Side-chain recognition between a minibinder and a DUF1508 protein

The target is a DUF1508 domain-containing protein from Morganellaceae.

Target sequence: MAAGHYDLKKTKNGQFYFNLVAANGDIILSSEMYTTKAAANKGIHSVQVNSPDKTRHEVRKNKSGKPYFVLKARNHQIIAISETHANEASMKKSIQSVIKIGPTESIRDLTKQN

Starting minibinder sequence: LPSLADVLTPSLMEFIATRMRSAFQEVRFVLKLDAREGGGGSSPAADAAFAADIRRIMMREIREEIERRKRELAQ

Structure prediction before any mutation:
């Protein structure tokens, strides 16, 4: 099943980023900010190839102690960051979703809608 | 054992720059300080503590990569 897709977006100040979006519409990963669309597309590719490897997901806690995780490339570059989760169980479920749907080739280019 | 000078290559410099940029972007994202959304609420002390934690993780990983490269040269 095609469970999700990437949304490629542009901010008001001209930066680019993407979200990995589950089939239910939840944003499960967000990228860093890029200065070019080409760099954002390379970031999507990096998430596609790294996301199936569970060892590339690393847990953190935010300032409120709530868990989130980062997705890393081989060189420790952080290529995407999860939303904050209420608890470890929700975060672990989200990691499994990313492993499953991250390889999707489904990309929606939303940079021309604003 | 090899020294830092022996592994201080353009490749290592690029790794360090990339890792530092990643840490900065992680902090901005988690603290809601980047352009994709409006600014979040703030406790300056808690924000500073969180940023320090991310910086400590970044520094550890940079040190580990330097040591990995030193071990690689020693083989």
């Amino acid at each position: 099943m095609a469970a999700g897709h990437y949304d490629l977006k542009k901010t008001k100040n001209g930066q680019f980023y993407f979200n990995l979006v589950a089939a239910n519409g939840d944003i499960i990963l967000s990228s860093e900010m890029y200065t070019t669309k080409a760099a954002a597309n390379k970031g999507i590719h990096s998430v596609q190839v790294n996301s199936p490897d569970k060892t590339r997901h690393e847990v953190r806690k935010n300032k409120s102690g709530k868990p989130y995780f980062v997705l890393k490339a081989r060189n420790h570059q952080i290529i995407a960051i999860s939303e904050t989760h209420a608890n470890e169980a929700s975060m672990k479920k989200s990691i499994q979703s990313v492993i499953k749907i991250g390889p999707t080739e489904s990309i929606r280019d939303l940079t021309k809608q604003n | 054992l090899p020294s830092l000078a022996d592994v201080l290559t353009p490749s290592l410099m690029e790794f360090i720059a990339t890792r530092m940029r990643s840490a900065f972007q992680e902090v901005r994202f988690v603290l809601k300080l980047d352009a994709r959304e409006g600014g979040g609420g703030s406790s300056p002390a808690a924000d500073a503590a969180f940023a320090a934690d991310i910086r400590r993780i970044m520094m550890r990983e940079i040190r580990e990569e330097i040591e990995r490269r030193k071990r690689e040269l020693a083989q």

All structures and outcomes described here are computed predictions, and none has been measured.

1. The first design makes the substitution L33Q in the binder, and predicted affinity rises over that of the starting sequence. L33, on helix 1, has no stable contact with the target. Glutamine lies against target E83 and T84 and hydrogen-bonds to both the backbone and the side chain of T84. Its amide probably helps by engaging polar groups that leucine cannot. This design becomes the reference, the best so far and the basis for further substitutions.

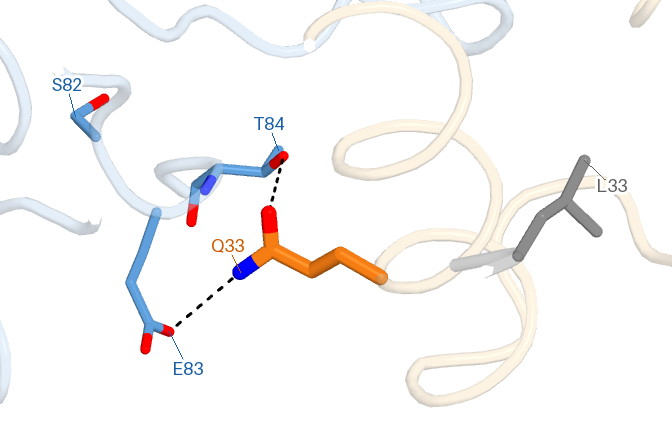
L33Q beside target S82, E83 and T84, with the old binder laid onto the new pose, the old side chain in gray, the new one in orange and target residues in blue. Throughout, dashed lines are the polar contacts of just the one model drawn; the text goes by what most predictions agree on, which may be fewer bonds.

2. With S22D, predicted affinity is essentially unchanged. Both residues rest on target I78 from helix 1. Aspartate adds a hydrogen bond to the I78 backbone but also brings a negative charge near target E32, and the two effects may cancel. The reference keeps serine.

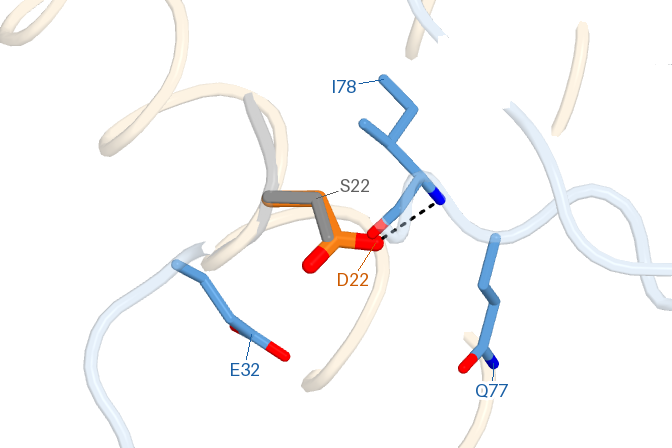
S22D with target E32, Q77 and I78.

3. E61H, on helix 2, lowers predicted affinity sharply. The glutamate forms a salt bridge with target K72 and touches target H76, whereas histidine only grazes target E58. Binder S22 and E26 gain contacts, while V30 and Q33 lose some. The salt bridge appears to be worth more than any relief from removing a negative charge near E58.

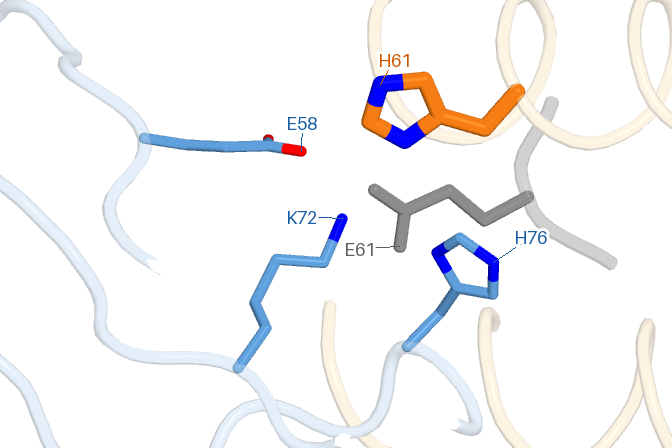
E61H among target E58, K72 and H76.

4. The design carrying S22H+E26N is predicted to bind far worse. In the reference, binder S22 touches target I78, and E26, one turn along helix 1, forms a salt bridge with target R60 and a hydrogen bond with target Y68. The variant cannot be placed reliably, so its contacts are unknown. The shorter, neutral asparagine would forfeit the salt bridge and histidine may crowd I78, but the two effects cannot be separated.

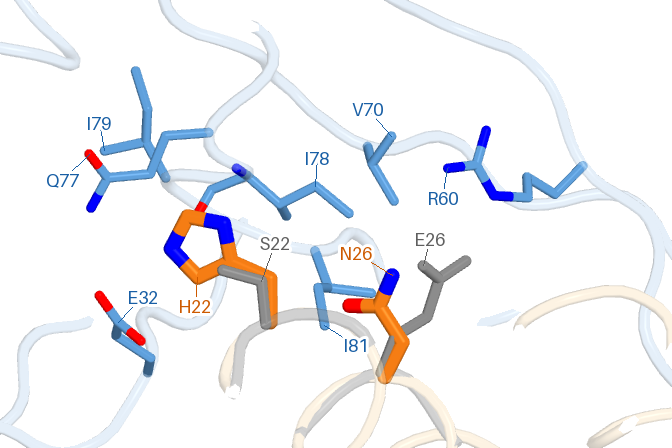
S22H+E26N laid onto the reference pose, near target E32, R60, I78 and I81.

5. F29Y+E61Y brings a large fall in predicted affinity. Binder F29, on helix 1, normally lies against target S30 and I81, where an added hydroxyl might be hard to accommodate. Tyrosine at binder position 61 removes the charge that pairs with target K72. No dependable bound structure emerges, and since losing that charge could be enough to explain the fall, the design says little about F29Y itself.

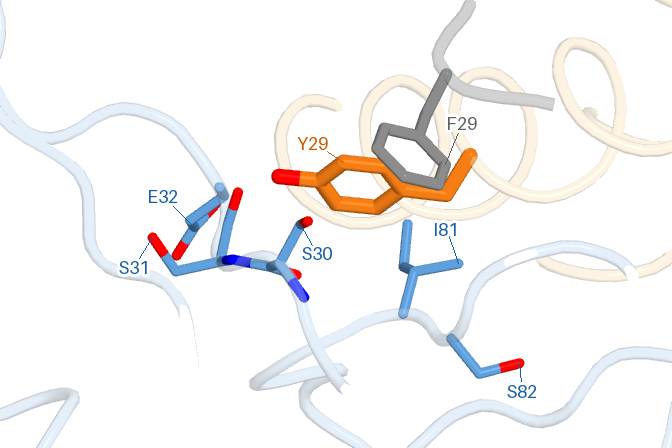
F29Y laid onto the reference pose, beside target S30, S31, E32, I81 and S82.

6. E26I+A46Y is expected to hurt binding severely. Isoleucine can reproduce neither the salt bridge from binder E26 to target R60 nor its hydrogen bond to target Y68. On helix 2, tyrosine puts a large ring where a small alanine meets target K63. Either change could be responsible, and the modelled complex is too uncertain to distinguish them.

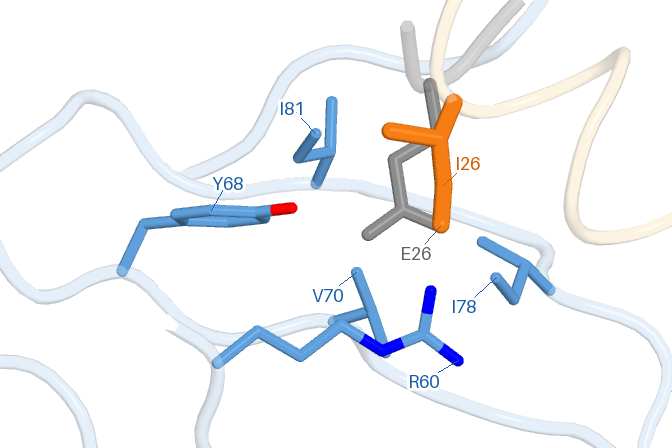
E26I with target R60, Y68, V70, I78 and I81.

7. For G39D+F50V, predicted affinity decreases greatly. Binder F50, on helix 2, spans target N62, K63 and Y68, while valine reaches only K63. In the binder's loop, aspartate gains a hydrogen bond to target S64 where glycine had no lasting contact. A plausible reading is that this bond cannot repay the lost aromatic packing, although replacing glycine may also strain the loop.

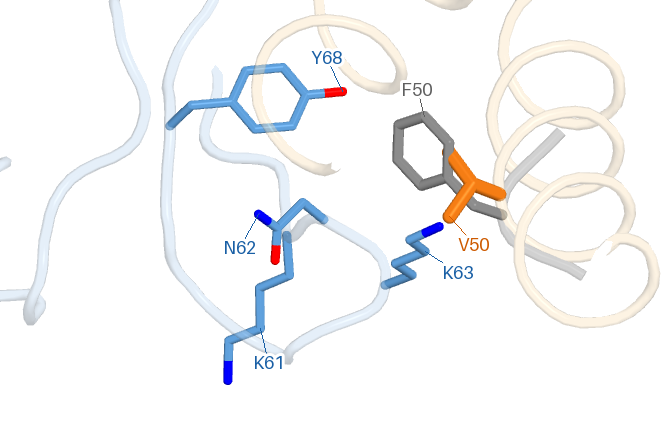
F50V beside target K61, N62, K63 and Y68.

8. D47F, on helix 2, is predicted to bind worse. Aspartate forms a salt bridge with target K63, which phenylalanine merely brushes. The lysine finds other partners in binder D34 and S42, but D34 gives up its hydrogen bond to target N62, and binder A46 loses contact with K63. The rearrangement seems to compensate only in part for the original charge pair.

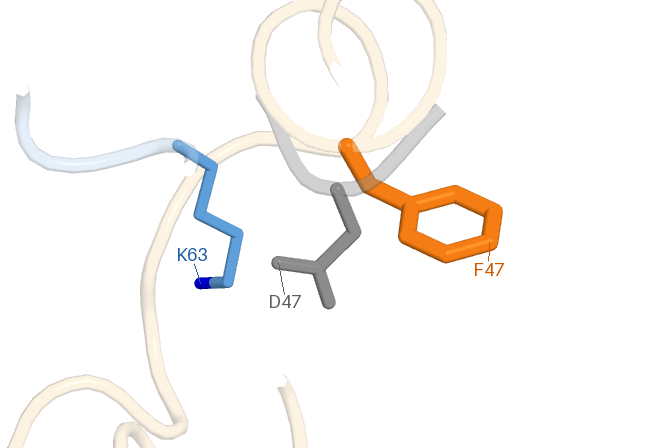
D47F next to target K63.

9. When E26L is made alone, predicted affinity falls steeply. Binder E26 lies against target R60, Y68 and I81, pairing with the arginine and hydrogen-bonding to the tyrosine. Leucine has similar bulk but can make neither polar interaction, and the variant has no well-defined binding mode. This single substitution suggests that the site needs the carboxylate as well as the packing.

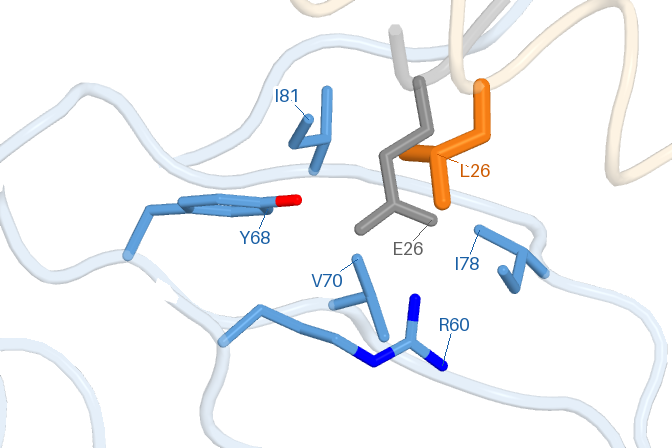
E26L among target R60, Y68, V70, I78 and I81.

10. Q25W, on helix 1, increases predicted affinity. Glutamine rests only on target E32. Tryptophan keeps that contact and extends across target S31, I78, I79, A80 and I81, while binder S22 gains a hydrogen bond to the I78 backbone. The broad indole ring probably helps by covering a largely nonpolar patch that glutamine leaves unused. The reference now carries Q25W+L33Q.

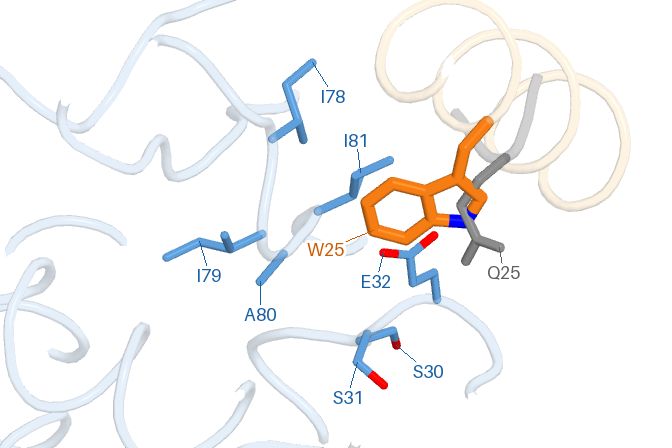
Q25W with target S30 to E32 and I78 to I81.

11. The E61F design is predicted to bind much worse than the new reference. Phenylalanine preserves contact with target H76 but loses the salt bridge to target K72, and binder F15 also parts from H76. As with histidine at this position, a ring seems a poor exchange for a negative charge, even when some packing survives.

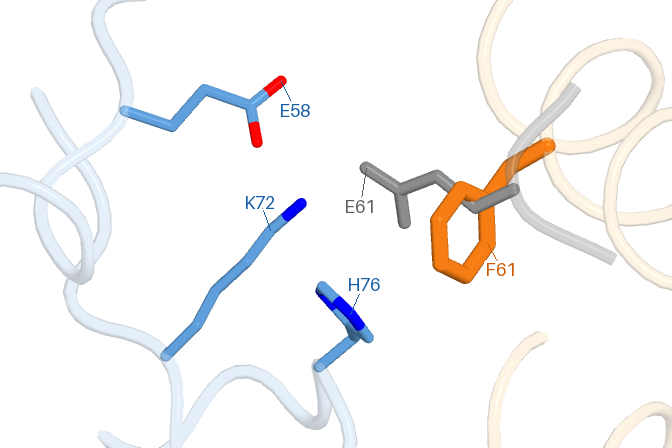
E61F beside target E58, K72 and H76.

12. E37Q leaves predicted affinity about where it was. Glutamate and glutamine alike make only glancing contact with target T84 from helix 1. The charge evidently matters little at this margin of the interface, and the substitution is not carried forward.

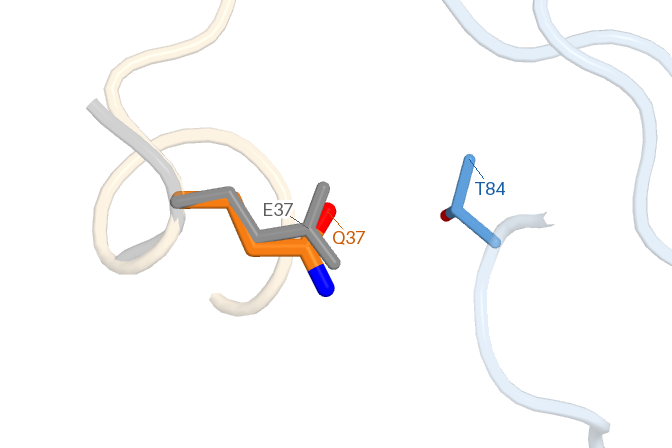
E37Q near target T84.

13. With D34N+E61V, predicted affinity decreases sharply. Binder D34, on helix 1, touches and hydrogen-bonds to target N62. Asparagine could in principle keep such a bond, but there is no trustworthy model of the complex to show whether it does. Valine cannot pair with target K72, which fits the earlier losses at binder position 61 without ruling out a cost from D34N.

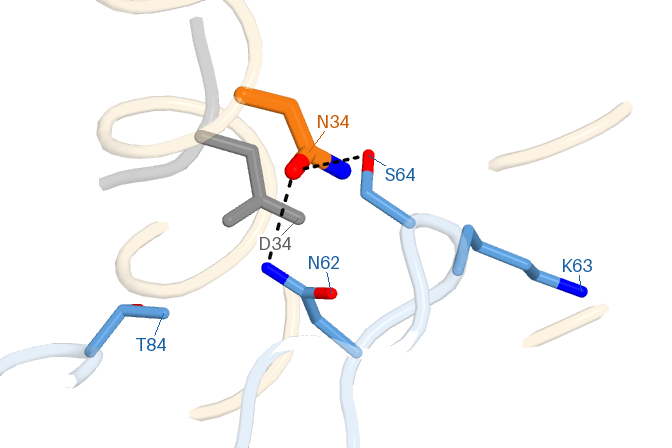
D34N with target N62, K63, S64 and T84.

14. E26Q+F50D is expected to hurt greatly. Glutamine retains the shape of binder E26 but lacks the charge for target R60, and aspartate replaces the ring that covers target N62, K63 and Y68 with a small charged group. Both helices thus have a contact with target Y68 altered at once. The binder's placement becomes uncertain, and neither substitution can be singled out.

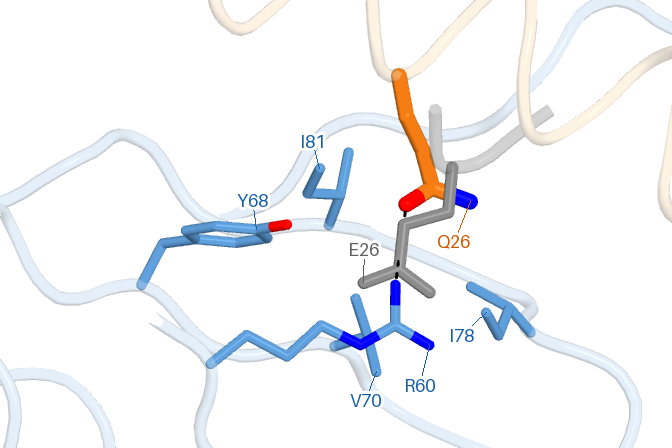
E26Q beside target R60, Y68, V70, I78 and I81.

15. D34W causes a large decrease in predicted affinity. The small aspartate sits against target N62 and hydrogen-bonds to it. Tryptophan may be too bulky for this polar site and cannot accept a hydrogen bond as a carboxylate does. Both explanations are tentative, because the variant yields no reliable bound arrangement.

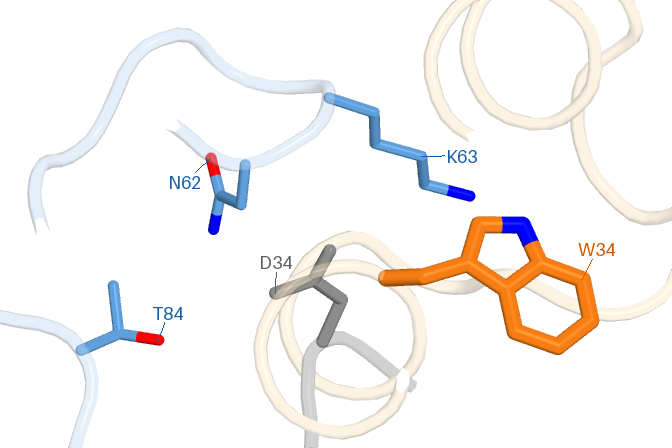
D34W laid onto the reference pose, near target N62, K63 and T84.

16. Combining D47Y+F50G gives a design predicted to bind far worse. Neither new residue keeps a stable contact, so helix 2 loses both its salt bridge to target K63 and its aromatic packing against target N62, K63 and Y68. Glycine may also weaken the helix. The result agrees with designs 7 and 8, though it does not apportion the loss.

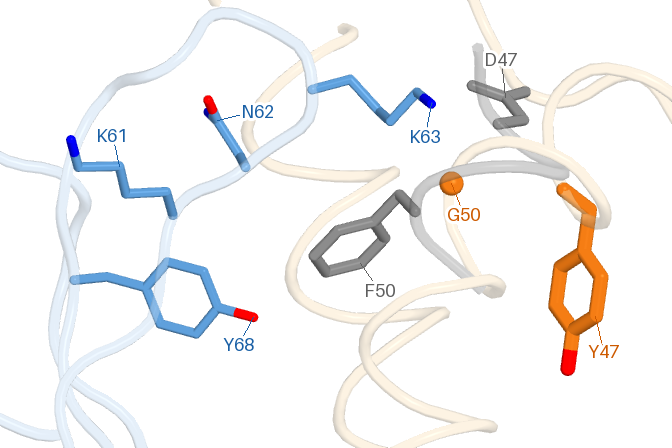
D47Y+F50G with target K61, N62, K63 and Y68.

17. Predicted affinity falls a long way with F15S+Q33N. Serine loses the contacts of binder F15 with target N75 and H76. Asparagine, one methylene shorter than glutamine, loses the contact with target E83 and the hydrogen bonds to target T84, suggesting that the amide needs its full reach. Helix 1 loosens at two distant points, and either could account for much of the fall.

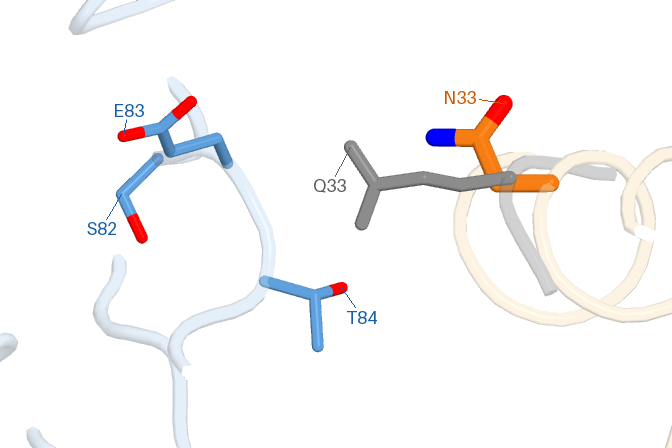
Q33N beside target S82, E83 and T84.

18. R19F, on helix 1, lowers predicted affinity. Arginine touches target H76 while lying near the like charges of target R60 and K72. Phenylalanine removes that repulsion and contacts target H76 and Q77, but binder F15 loses H76, and binder S22 loses both its packing and its hydrogen bond with target I78. The disturbance to these neighbours may outweigh the local gain.

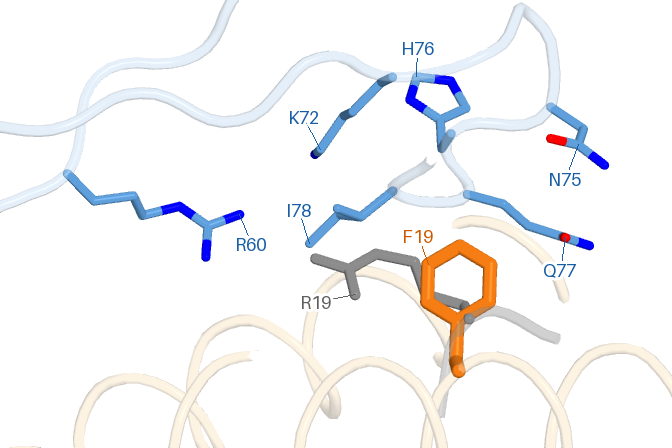
R19F among target R60, K72 and N75 to I78.

19. The E61D+R68Y design is predicted to bind better. Aspartate keeps the salt bridge to target K72 and the contact with target H76, still near the like charge of target E58. Farther along helix 2, binder R68 has no persistent contact, whereas tyrosine lies against target R74. Binder R19 also gains a hydrogen bond to the H76 backbone, although binder S22 loses its hydrogen bond to target I78 and W25 its contact there. An aromatic ring plausibly suits R74 better than another arginine does, but neither substitution is tested alone. Both are kept.

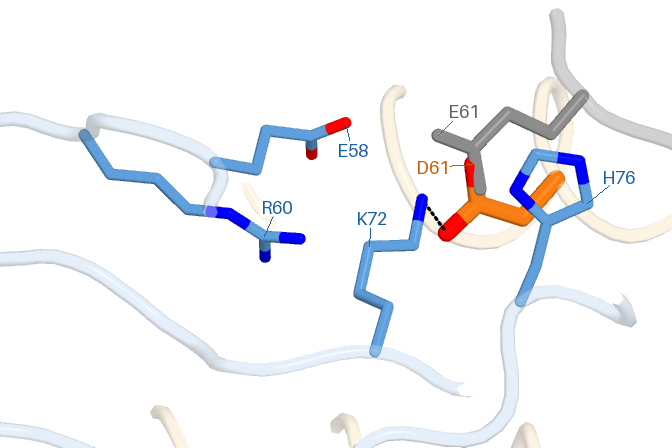
E61D with target E58, R60, K72 and H76.

The best design overall is design 19, which carries Q25W+L33Q+E61D+R68Y and is predicted to bind far better than the starting minibinder, with a confidently modelled interface.

Final sequence: LPSLADVLTPSLMEFIATRMRSAFWEVRFVLKQDAREGGGGSSPAADAAFAADIRRIMMRDIREEIEYRKRELAQ

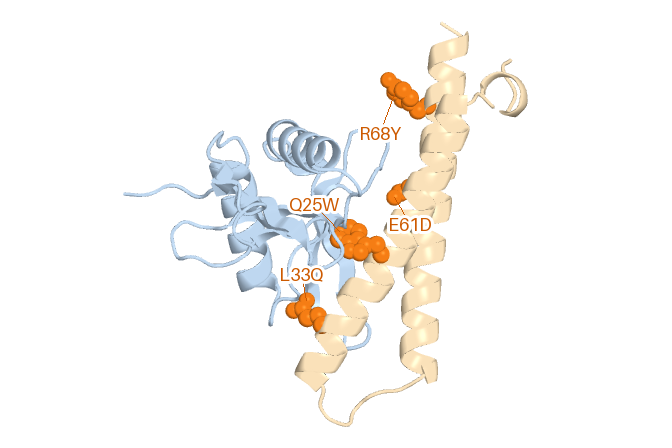
The whole final complex, with the target in pale blue, the binder in pale orange and the side chains that differ from the start as orange spheres.

The predictions favor a binder that meets this target's basic residues with carboxylates: binder E26 against target R60, binder D47 against target K63, and aspartate or glutamate at binder position 61 against target K72. Single substitutions support each pairing, with the largest predicted losses at positions 26 and 61.

Around these charge pairs, the predictions favor tryptophan at binder position 25, over target S31, E32 and I81, and glutamine at position 33, long enough to hydrogen-bond to target T84. A small polar residue, here aspartate, suits binder position 34 beside target N62. Aromatic rings at binder positions 15, 29, 50 and 68 also line the modelled interface, although their value is tested only in paired substitutions. Binder positions 22 and 37 tolerate the modest changes S22D and E37Q.

The changes to avoid, on these predictions, are trading a paired carboxylate for a neutral or hydrophobic side chain, putting a bulky ring at binder position 34, and probably shrinking binder F50. Replacing binder R19 with phenylalanine is also expected to hurt, even though it removes an apparent charge repulsion.